Biochemist: Which surface of the target does the binder cover?

Structural biologist: A patch of strands, loops and short helices on a general stress protein with an FMN-binding split barrel domain, from the Bacteroidota/Chlorobiota group. The structures and outcomes we discuss are all computed, and none is measured.

Biochemist: The target sequence is: MSRSEAVSKLADIISDHRFAMLTTIDTDGAPWNRPMGLQDPGEFDGTLYLFTGKDSEKVAHIERNPKVSVAFSKPDDQEYVTMTGTARVTHDMAKIKEHWSPSVRAWFPDGPDDENLRLIEVDVDRAEYWDSPASVVAHVYSLAKAMITGEPADDVGENEKVSL

The starting minibinder, of 77 residues, is: MYDEMFREAYRDLKASGFSDEEIAAYFEKMLANARKFAAEEGIPDDPDDPAYREYYEDLYAQLGILDSSPQVREFLR

True or false: M5R with M30F would cost the binder some of its binding.

Structural biologist: True, predicted binding falls. The methionines in binder helices 1 and 2 become a charged arginine and a rigid phenylalanine. Neither this variant nor the start docks reliably, so contacts cannot explain the loss. The start remains the current lead.

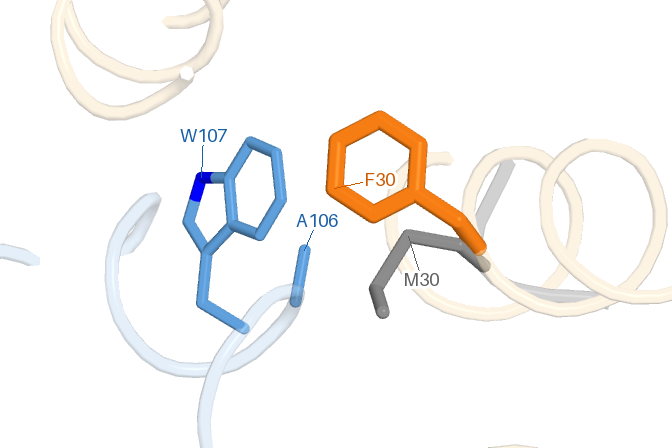
M30F near target Ala106 and Trp107, with the old side chain gray, the new one orange and target residues blue. These views use one predicted model apiece and draw its polar contacts as dashes; some don't hold up in repeat predictions, and the text doesn't count them.

Biochemist: How does the E54P variant compare with the current lead in affinity?

Structural biologist: It is predicted to fall short, and is dropped. Its placement on the target is also uncertain. Proline lacks the backbone amide hydrogen that a helix uses, so it may disturb binder helix 3.

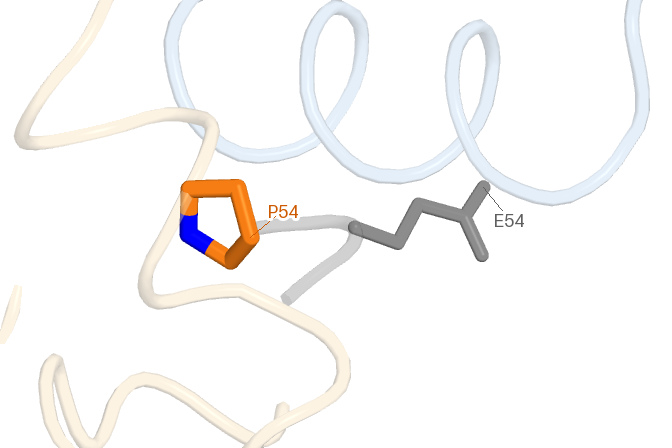
E54P, with the old binder laid onto the new pose and no target residue near enough to draw.

Biochemist: Does M5F with Q71F leave binding unchanged?

Structural biologist: Yes, roughly, in the prediction. Binder Phe5 settles against target Phe19 and Pro35, a reasonable nonpolar match, while Phe71 in binder helix 4 finds no consistent partner. The start offers no dependable contacts for comparison, and it stays the current lead.

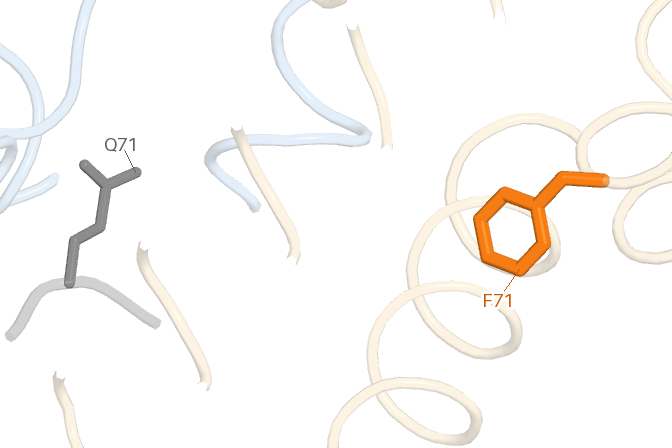
Q71F, with the old binder laid onto the new pose and no target residue near enough to draw.

Biochemist: Suppose G64H were introduced. What would happen to binding?

Structural biologist: It is predicted to improve greatly. The binder now takes a defined position, with His64, in the loop after helix 3, lying against target Arg34 and Pro35 and making a backbone hydrogen bond to target Lys58. Histidine probably supplies packing surface that glycine lacks, and may also restrain the loop. This variant becomes the current lead.

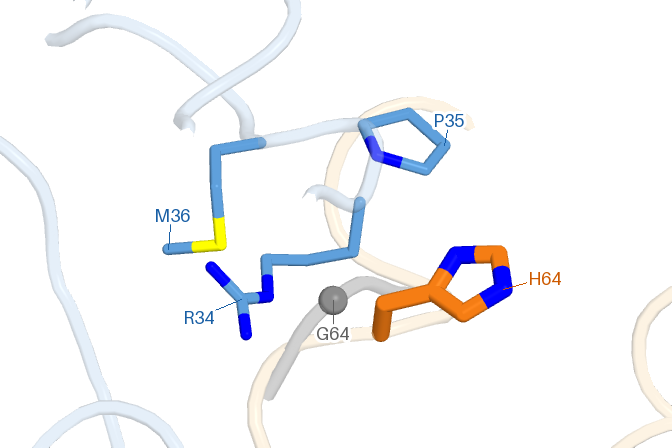
G64H with target Arg34, Pro35 and Met36.

Biochemist: True or false: L66W would cost some binding.

Structural biologist: True, and the predicted loss is large. Leucine and tryptophan at this loop position both meet target Trp107 and Phe108. Binder Asp58 gains hydrogen bonds to target Ser101 and Ser103, but binder Glu57, Asp67 and Gln71 lose contacts with target Arg18, Arg34 and Asp55, respectively. I infer that the bulky ring shifts the binder. Leu66 stays.

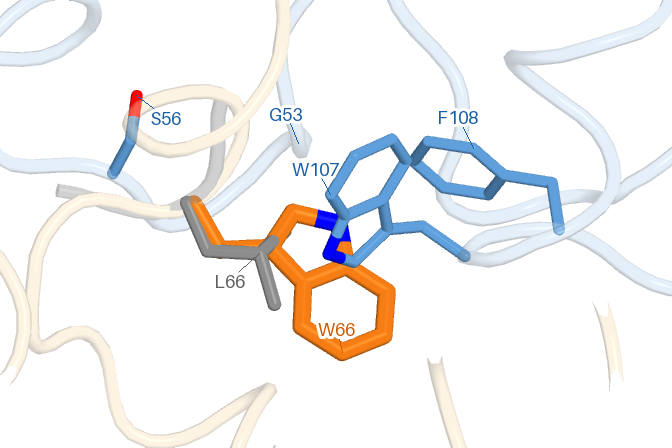
L66W with target Gly53, Ser56, Trp107 and Phe108.

Biochemist: How does E54D with L59I compare with the current lead?

Structural biologist: Its computed affinity falls far short. In binder helix 3, Glu54 only grazes target Arg18, whereas Asp54 forms a salt bridge with it. Ile59 still meets target Ser103 and Trp107 and adds Ala106, but its backbone hydrogen bond moves from Ser103 to Trp107. Binder Tyr26 and Gln62 lose hydrogen bonds to target Trp107 and Gln39, respectively. Isoleucine's branching near the backbone may fit poorly, though either substitution could be responsible. Neither is kept.

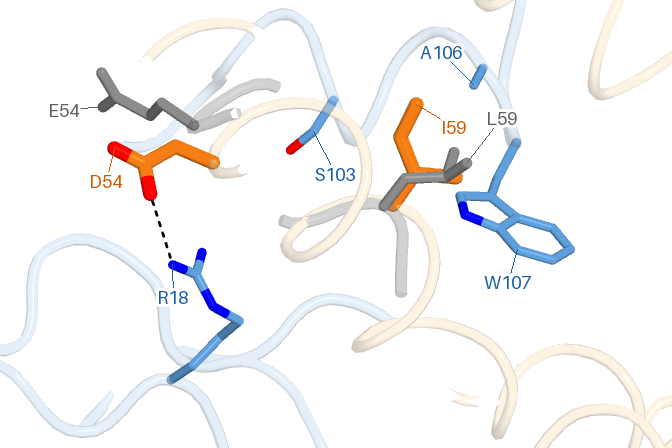
L59I and E54D with target Arg18, Ser103, Ala106 and Trp107.

Biochemist: Does E40P with L59F leave binding unchanged?

Structural biologist: No, predicted binding drops sharply, and both are discarded. In the current lead, Glu40 skims target Arg105 and Leu59 rests against target Ser103 and Trp107; the variant has no reliable placement at all. Proline could distort binder helix 2, phenylalanine could crowd the interface, or both.

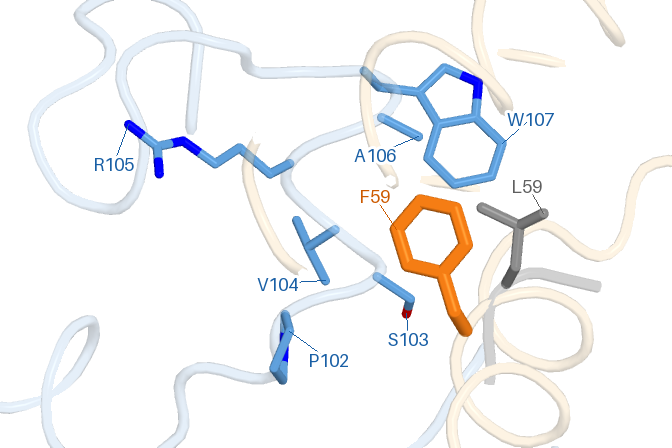
L59F laid onto the earlier design's pose, with target Pro102 through Trp107.

Biochemist: Suppose F75M were introduced. What would happen?

Structural biologist: Little change in binding is expected. Both side chains reach target Trp107 from binder helix 4, suggesting that a flexible nonpolar group can stand in for the ring. Binder Gln71 trades target Gly53 and Asp55 for Asn116, and binder Gln62 leaves target Val104. The current lead keeps Phe75.

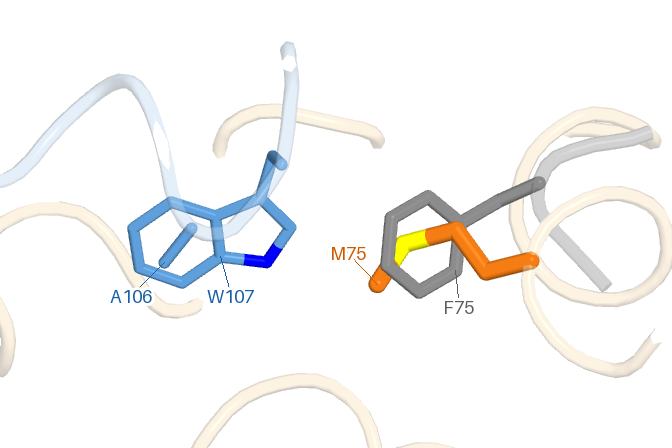
F75M with target Ala106 and Trp107.

Biochemist: True or false: A34P with L59G would cost some binding.

Structural biologist: True, the predicted loss is severe, and the binder no longer docks convincingly. Binder Ala34 only brushes target Ala106, but proline there may break helix 2. Glycine removes the leucine side chain that meets target Ser103 and Trp107, and may loosen binder helix 3. Their effects cannot be separated, and neither goes forward.

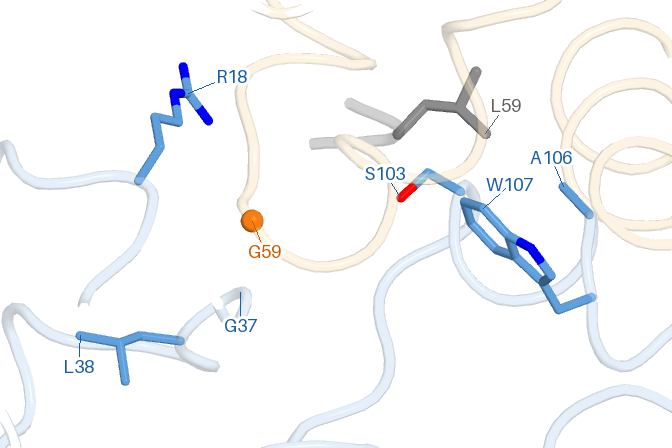
L59G laid onto the earlier design's pose, with target residues including Ser103, Ala106 and Trp107.

Biochemist: Where does Q62N with P70K stand against the current lead?

Structural biologist: It comes out ahead in predicted affinity. In binder helix 3, Gln62 hydrogen bonds to target Gln39 and touches Val104 and Trp107; the shorter Asn62 bonds to the backbone of target Gly37 while staying against Trp107. In helix 4, Pro70 has no lasting partner, whereas positive Lys70 forms a salt bridge with target Asp55.

Binder Asp58 and Ser68 also gain hydrogen bonds to target Ser101 and Asp55, respectively, although binder Ile65 loses its backbone bond to target Gly53. Binder Asp67 gives up its salt bridge with target Arg34 but escapes the like charge of target Glu57. Neither substitution can take sole credit, and both join G64H in the current lead.

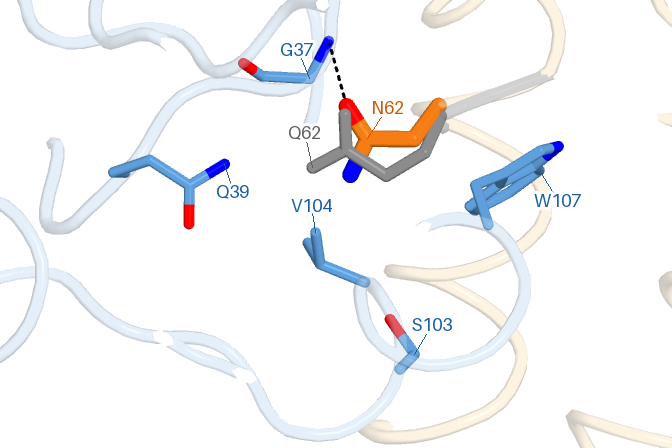
Q62N with target Gly37, Gln39, Ser103, Val104 and Trp107.

Biochemist: Does Y55F leave binding unchanged?

Structural biologist: Yes, essentially, as modelled. Either ring on binder helix 3 lies against target Pro102 and Ser103, so the hydroxyl seems to add little. Tyr55 is retained.

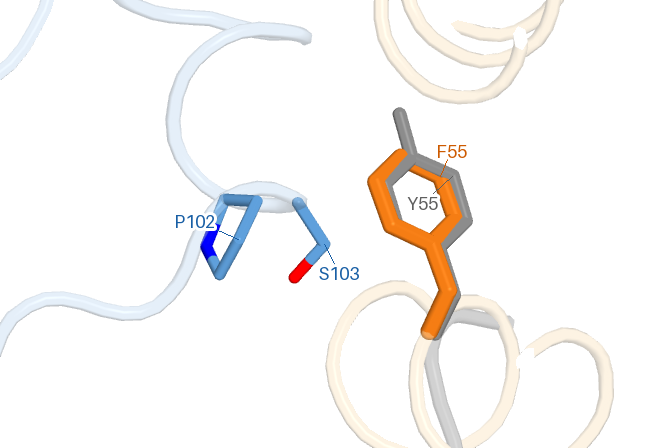
Y55F with target Pro102 and Ser103.

Biochemist: Suppose A9V and N33R were introduced together. What would happen?

Structural biologist: Predicted binding would hardly move. Position 9 in binder helix 1 has no regular target contact with either side chain. In helix 2, Arg33 preserves asparagine's packing and hydrogen bond to the backbone of target Ala106, and also reaches Pro109. Binder Tyr26 and Met30 lose packing against target Trp107 and Ala106, respectively, perhaps offsetting that gain. Neither substitution is adopted.

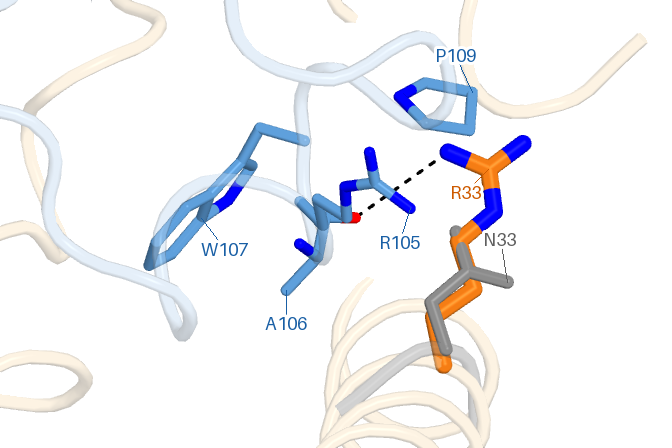
N33R with target Arg105, Ala106, Trp107 and Pro109.

Biochemist: True or false: F37L with I65F would cost some binding.

Structural biologist: True, a great deal by prediction. In binder helix 2, Phe37 covers target Arg105 and Pro109, while Leu37 meets Arg105 and Ala106. In the binder loop, Phe65 keeps isoleucine's packing with target Phe51, Thr52, Trp107 and Phe108 and adds Val104, but loses the backbone hydrogen bonds to Thr52 and Lys58. The larger ring may displace the loop, although losing the ring at 37 could matter too. The current lead stands.

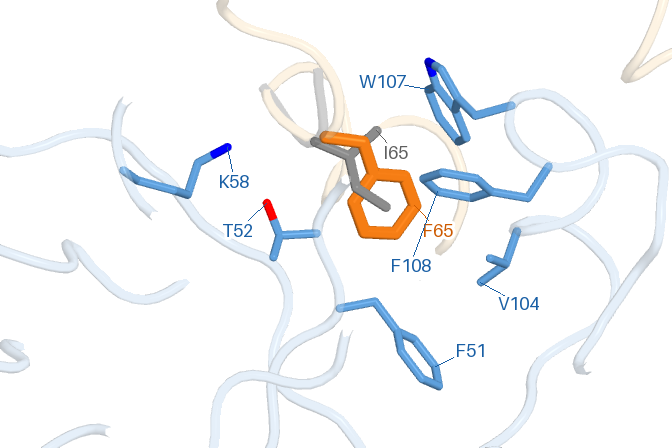
I65F with target Phe51, Thr52, Lys58, Val104, Trp107 and Phe108.

Biochemist: How does the N33Q variant compare in affinity?

Structural biologist: It closely matches the current lead in the prediction. The longer amide keeps the same packing and hydrogen bond to the backbone of target Ala106, so extra reach apparently offers nothing. Asn33 stays.

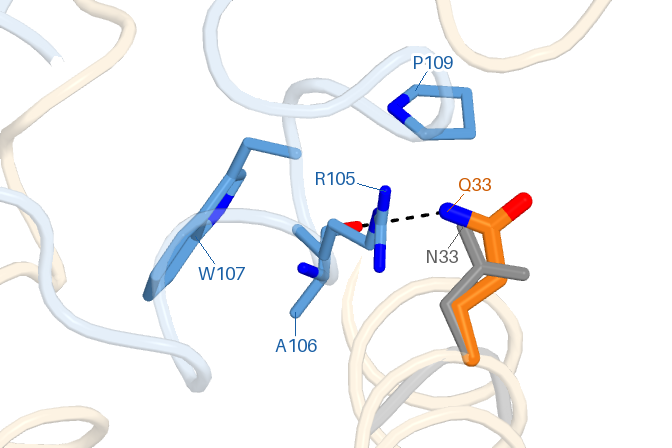
N33Q with target Arg105, Ala106, Trp107 and Pro109.

Biochemist: Does N33R alone leave binding unchanged?

Structural biologist: Yes, computed binding is about level. Arginine again holds target Ala106 and adds Pro109, while binder Tyr26 loses its packing against target Trp107. This suggests that A9V was masking no benefit, and that position 33 accepts hydrogen bond donors of different lengths. The current lead is unchanged.

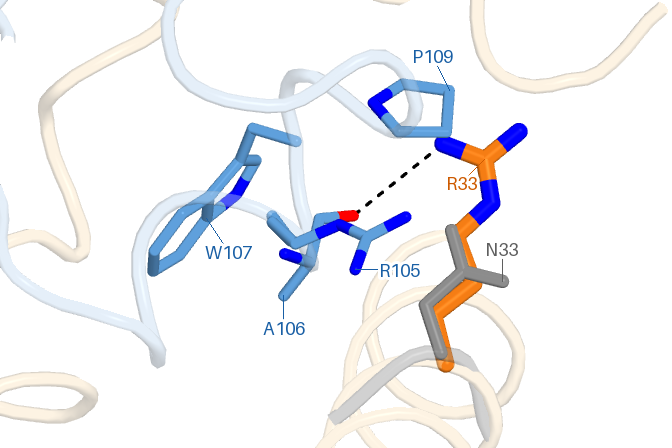
N33R beside target Arg105, Ala106, Trp107 and Pro109.

Biochemist: Suppose Q71H were introduced. What would happen to binding?

Structural biologist: It is predicted to weaken greatly. Binder Gln71 lies along target Asp55 and Ser56; histidine instead contacts Gly53, Lys54 and Asp55, hydrogen bonding to the Asp55 backbone. Meanwhile, binder Ile65 and Asp67 lose their hydrogen bonds to target Lys58, and Asp67 its packing against target Glu57. The ring may win its contacts at the expense of the neighboring binder loop. Gln71 is kept.

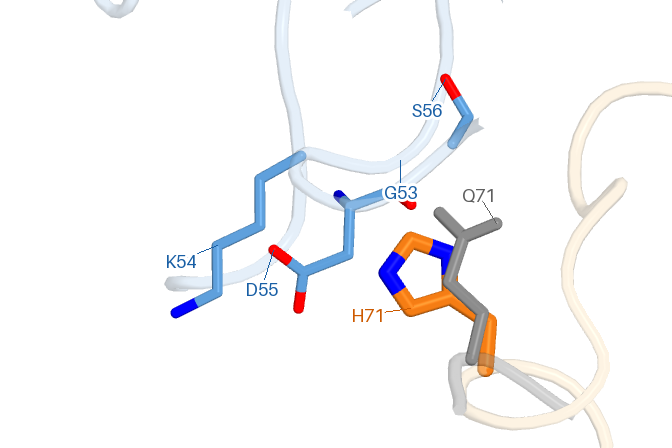
Q71H with target Gly53, Lys54, Asp55 and Ser56.

Biochemist: True or false: S69A would cost some binding.

Structural biologist: False, predicted binding is retained. Neither side chain at this position in helix 4 consistently engages the target. Binder Ala61 picks up a contact with target Phe19 without evident benefit, and Ser69 stays.

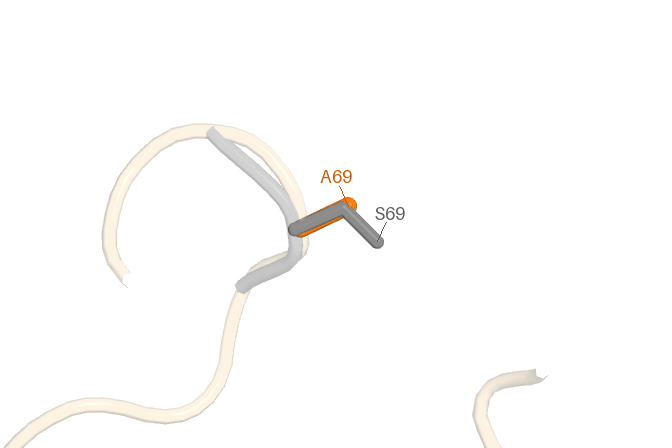
S69A, with no target residue near enough to draw.

Biochemist: How does L59H compare with the current lead?

Structural biologist: It falls far below it in predicted affinity and is set aside. Histidine still touches target Trp107 but loses leucine's packing and backbone hydrogen bond with Ser103. Binder Met5, Tyr26 and Met30 lose packing against target Phe19, Trp107 and Ala106, respectively, and a new salt bridge from binder Glu54 to target Arg18 does not compensate. Position 59 changes alone here, and I infer that the site prefers leucine's shape and nonpolar character. That also fits the paired variants carrying isoleucine, phenylalanine and glycine.

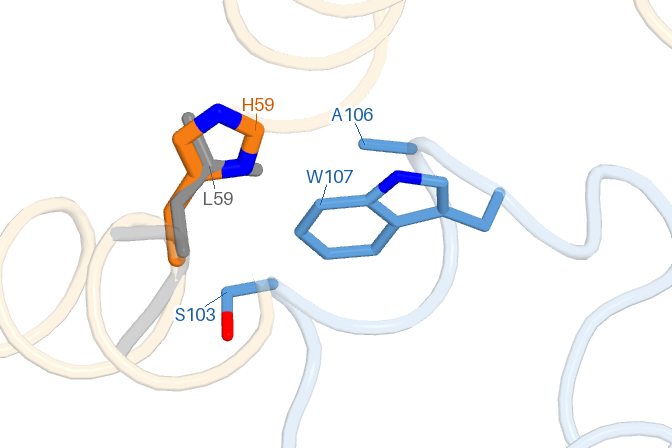
L59H with target Ser103, Ala106 and Trp107.

Biochemist: Which design is best overall?

Structural biologist: The one carrying G64H, Q62N and P70K. It is predicted to bind far better than the start, with a confidently modelled interface.

Its sequence is: MYDEMFREAYRDLKASGFSDEEIAAYFEKMLANARKFAAEEGIPDDPDDPAYREYYEDLYANLHILDSSKQVREFLR

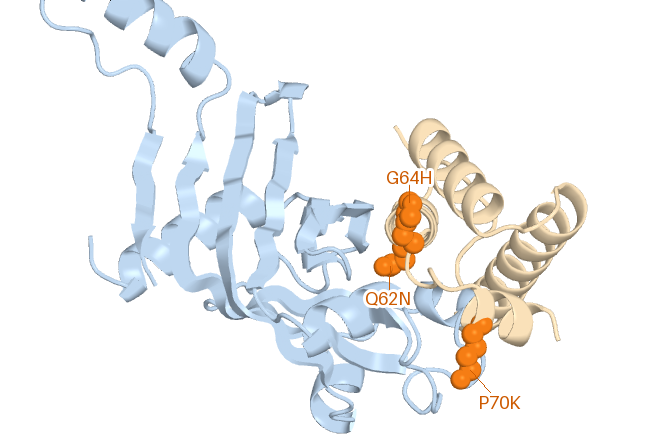
The whole final complex, with the target pale blue, the binder pale orange and side chains that differ from the start as orange spheres.

Biochemist: What does this target want from a binder?

Structural biologist: The predictions favor closely fitted, mostly nonpolar side chains around target Trp107, supplied by binder Tyr26, Met30, Leu59, Ile65, Leu66 and Phe75, with Ile65 and Leu66 also covering target Phe108. Nearby, binder Phe37 and Tyr55 lay rings against target Pro109 and Pro102, respectively. Histidine at binder position 64, against target Arg34 and Pro35, gives the clearest gain from a single substitution.

Around that core, they favor polar groups that reach the target's backbone or complement its charges. Binder Asn62 bonds to target Gly37 and binder Lys70 pairs with target Asp55, substitutions supported only as a pair. Binder Glu57 and Asp58 pair with target Arg18, binder Ile65 and Asp67 hydrogen bond to target Lys58, and binder Gln71 suits that arrangement better than histidine does.

The changes tried at binder positions 9, 33, 55, 69 and 75 make little predicted difference. The predictions argue against replacing Leu59 or enlarging Leu66 to tryptophan and, less cleanly, against F37L with I65F or prolines within helices 2 and 3. Above all, they favor new contacts that leave the fit around target Trp107 and the hydrogen bonds to target Lys58 intact.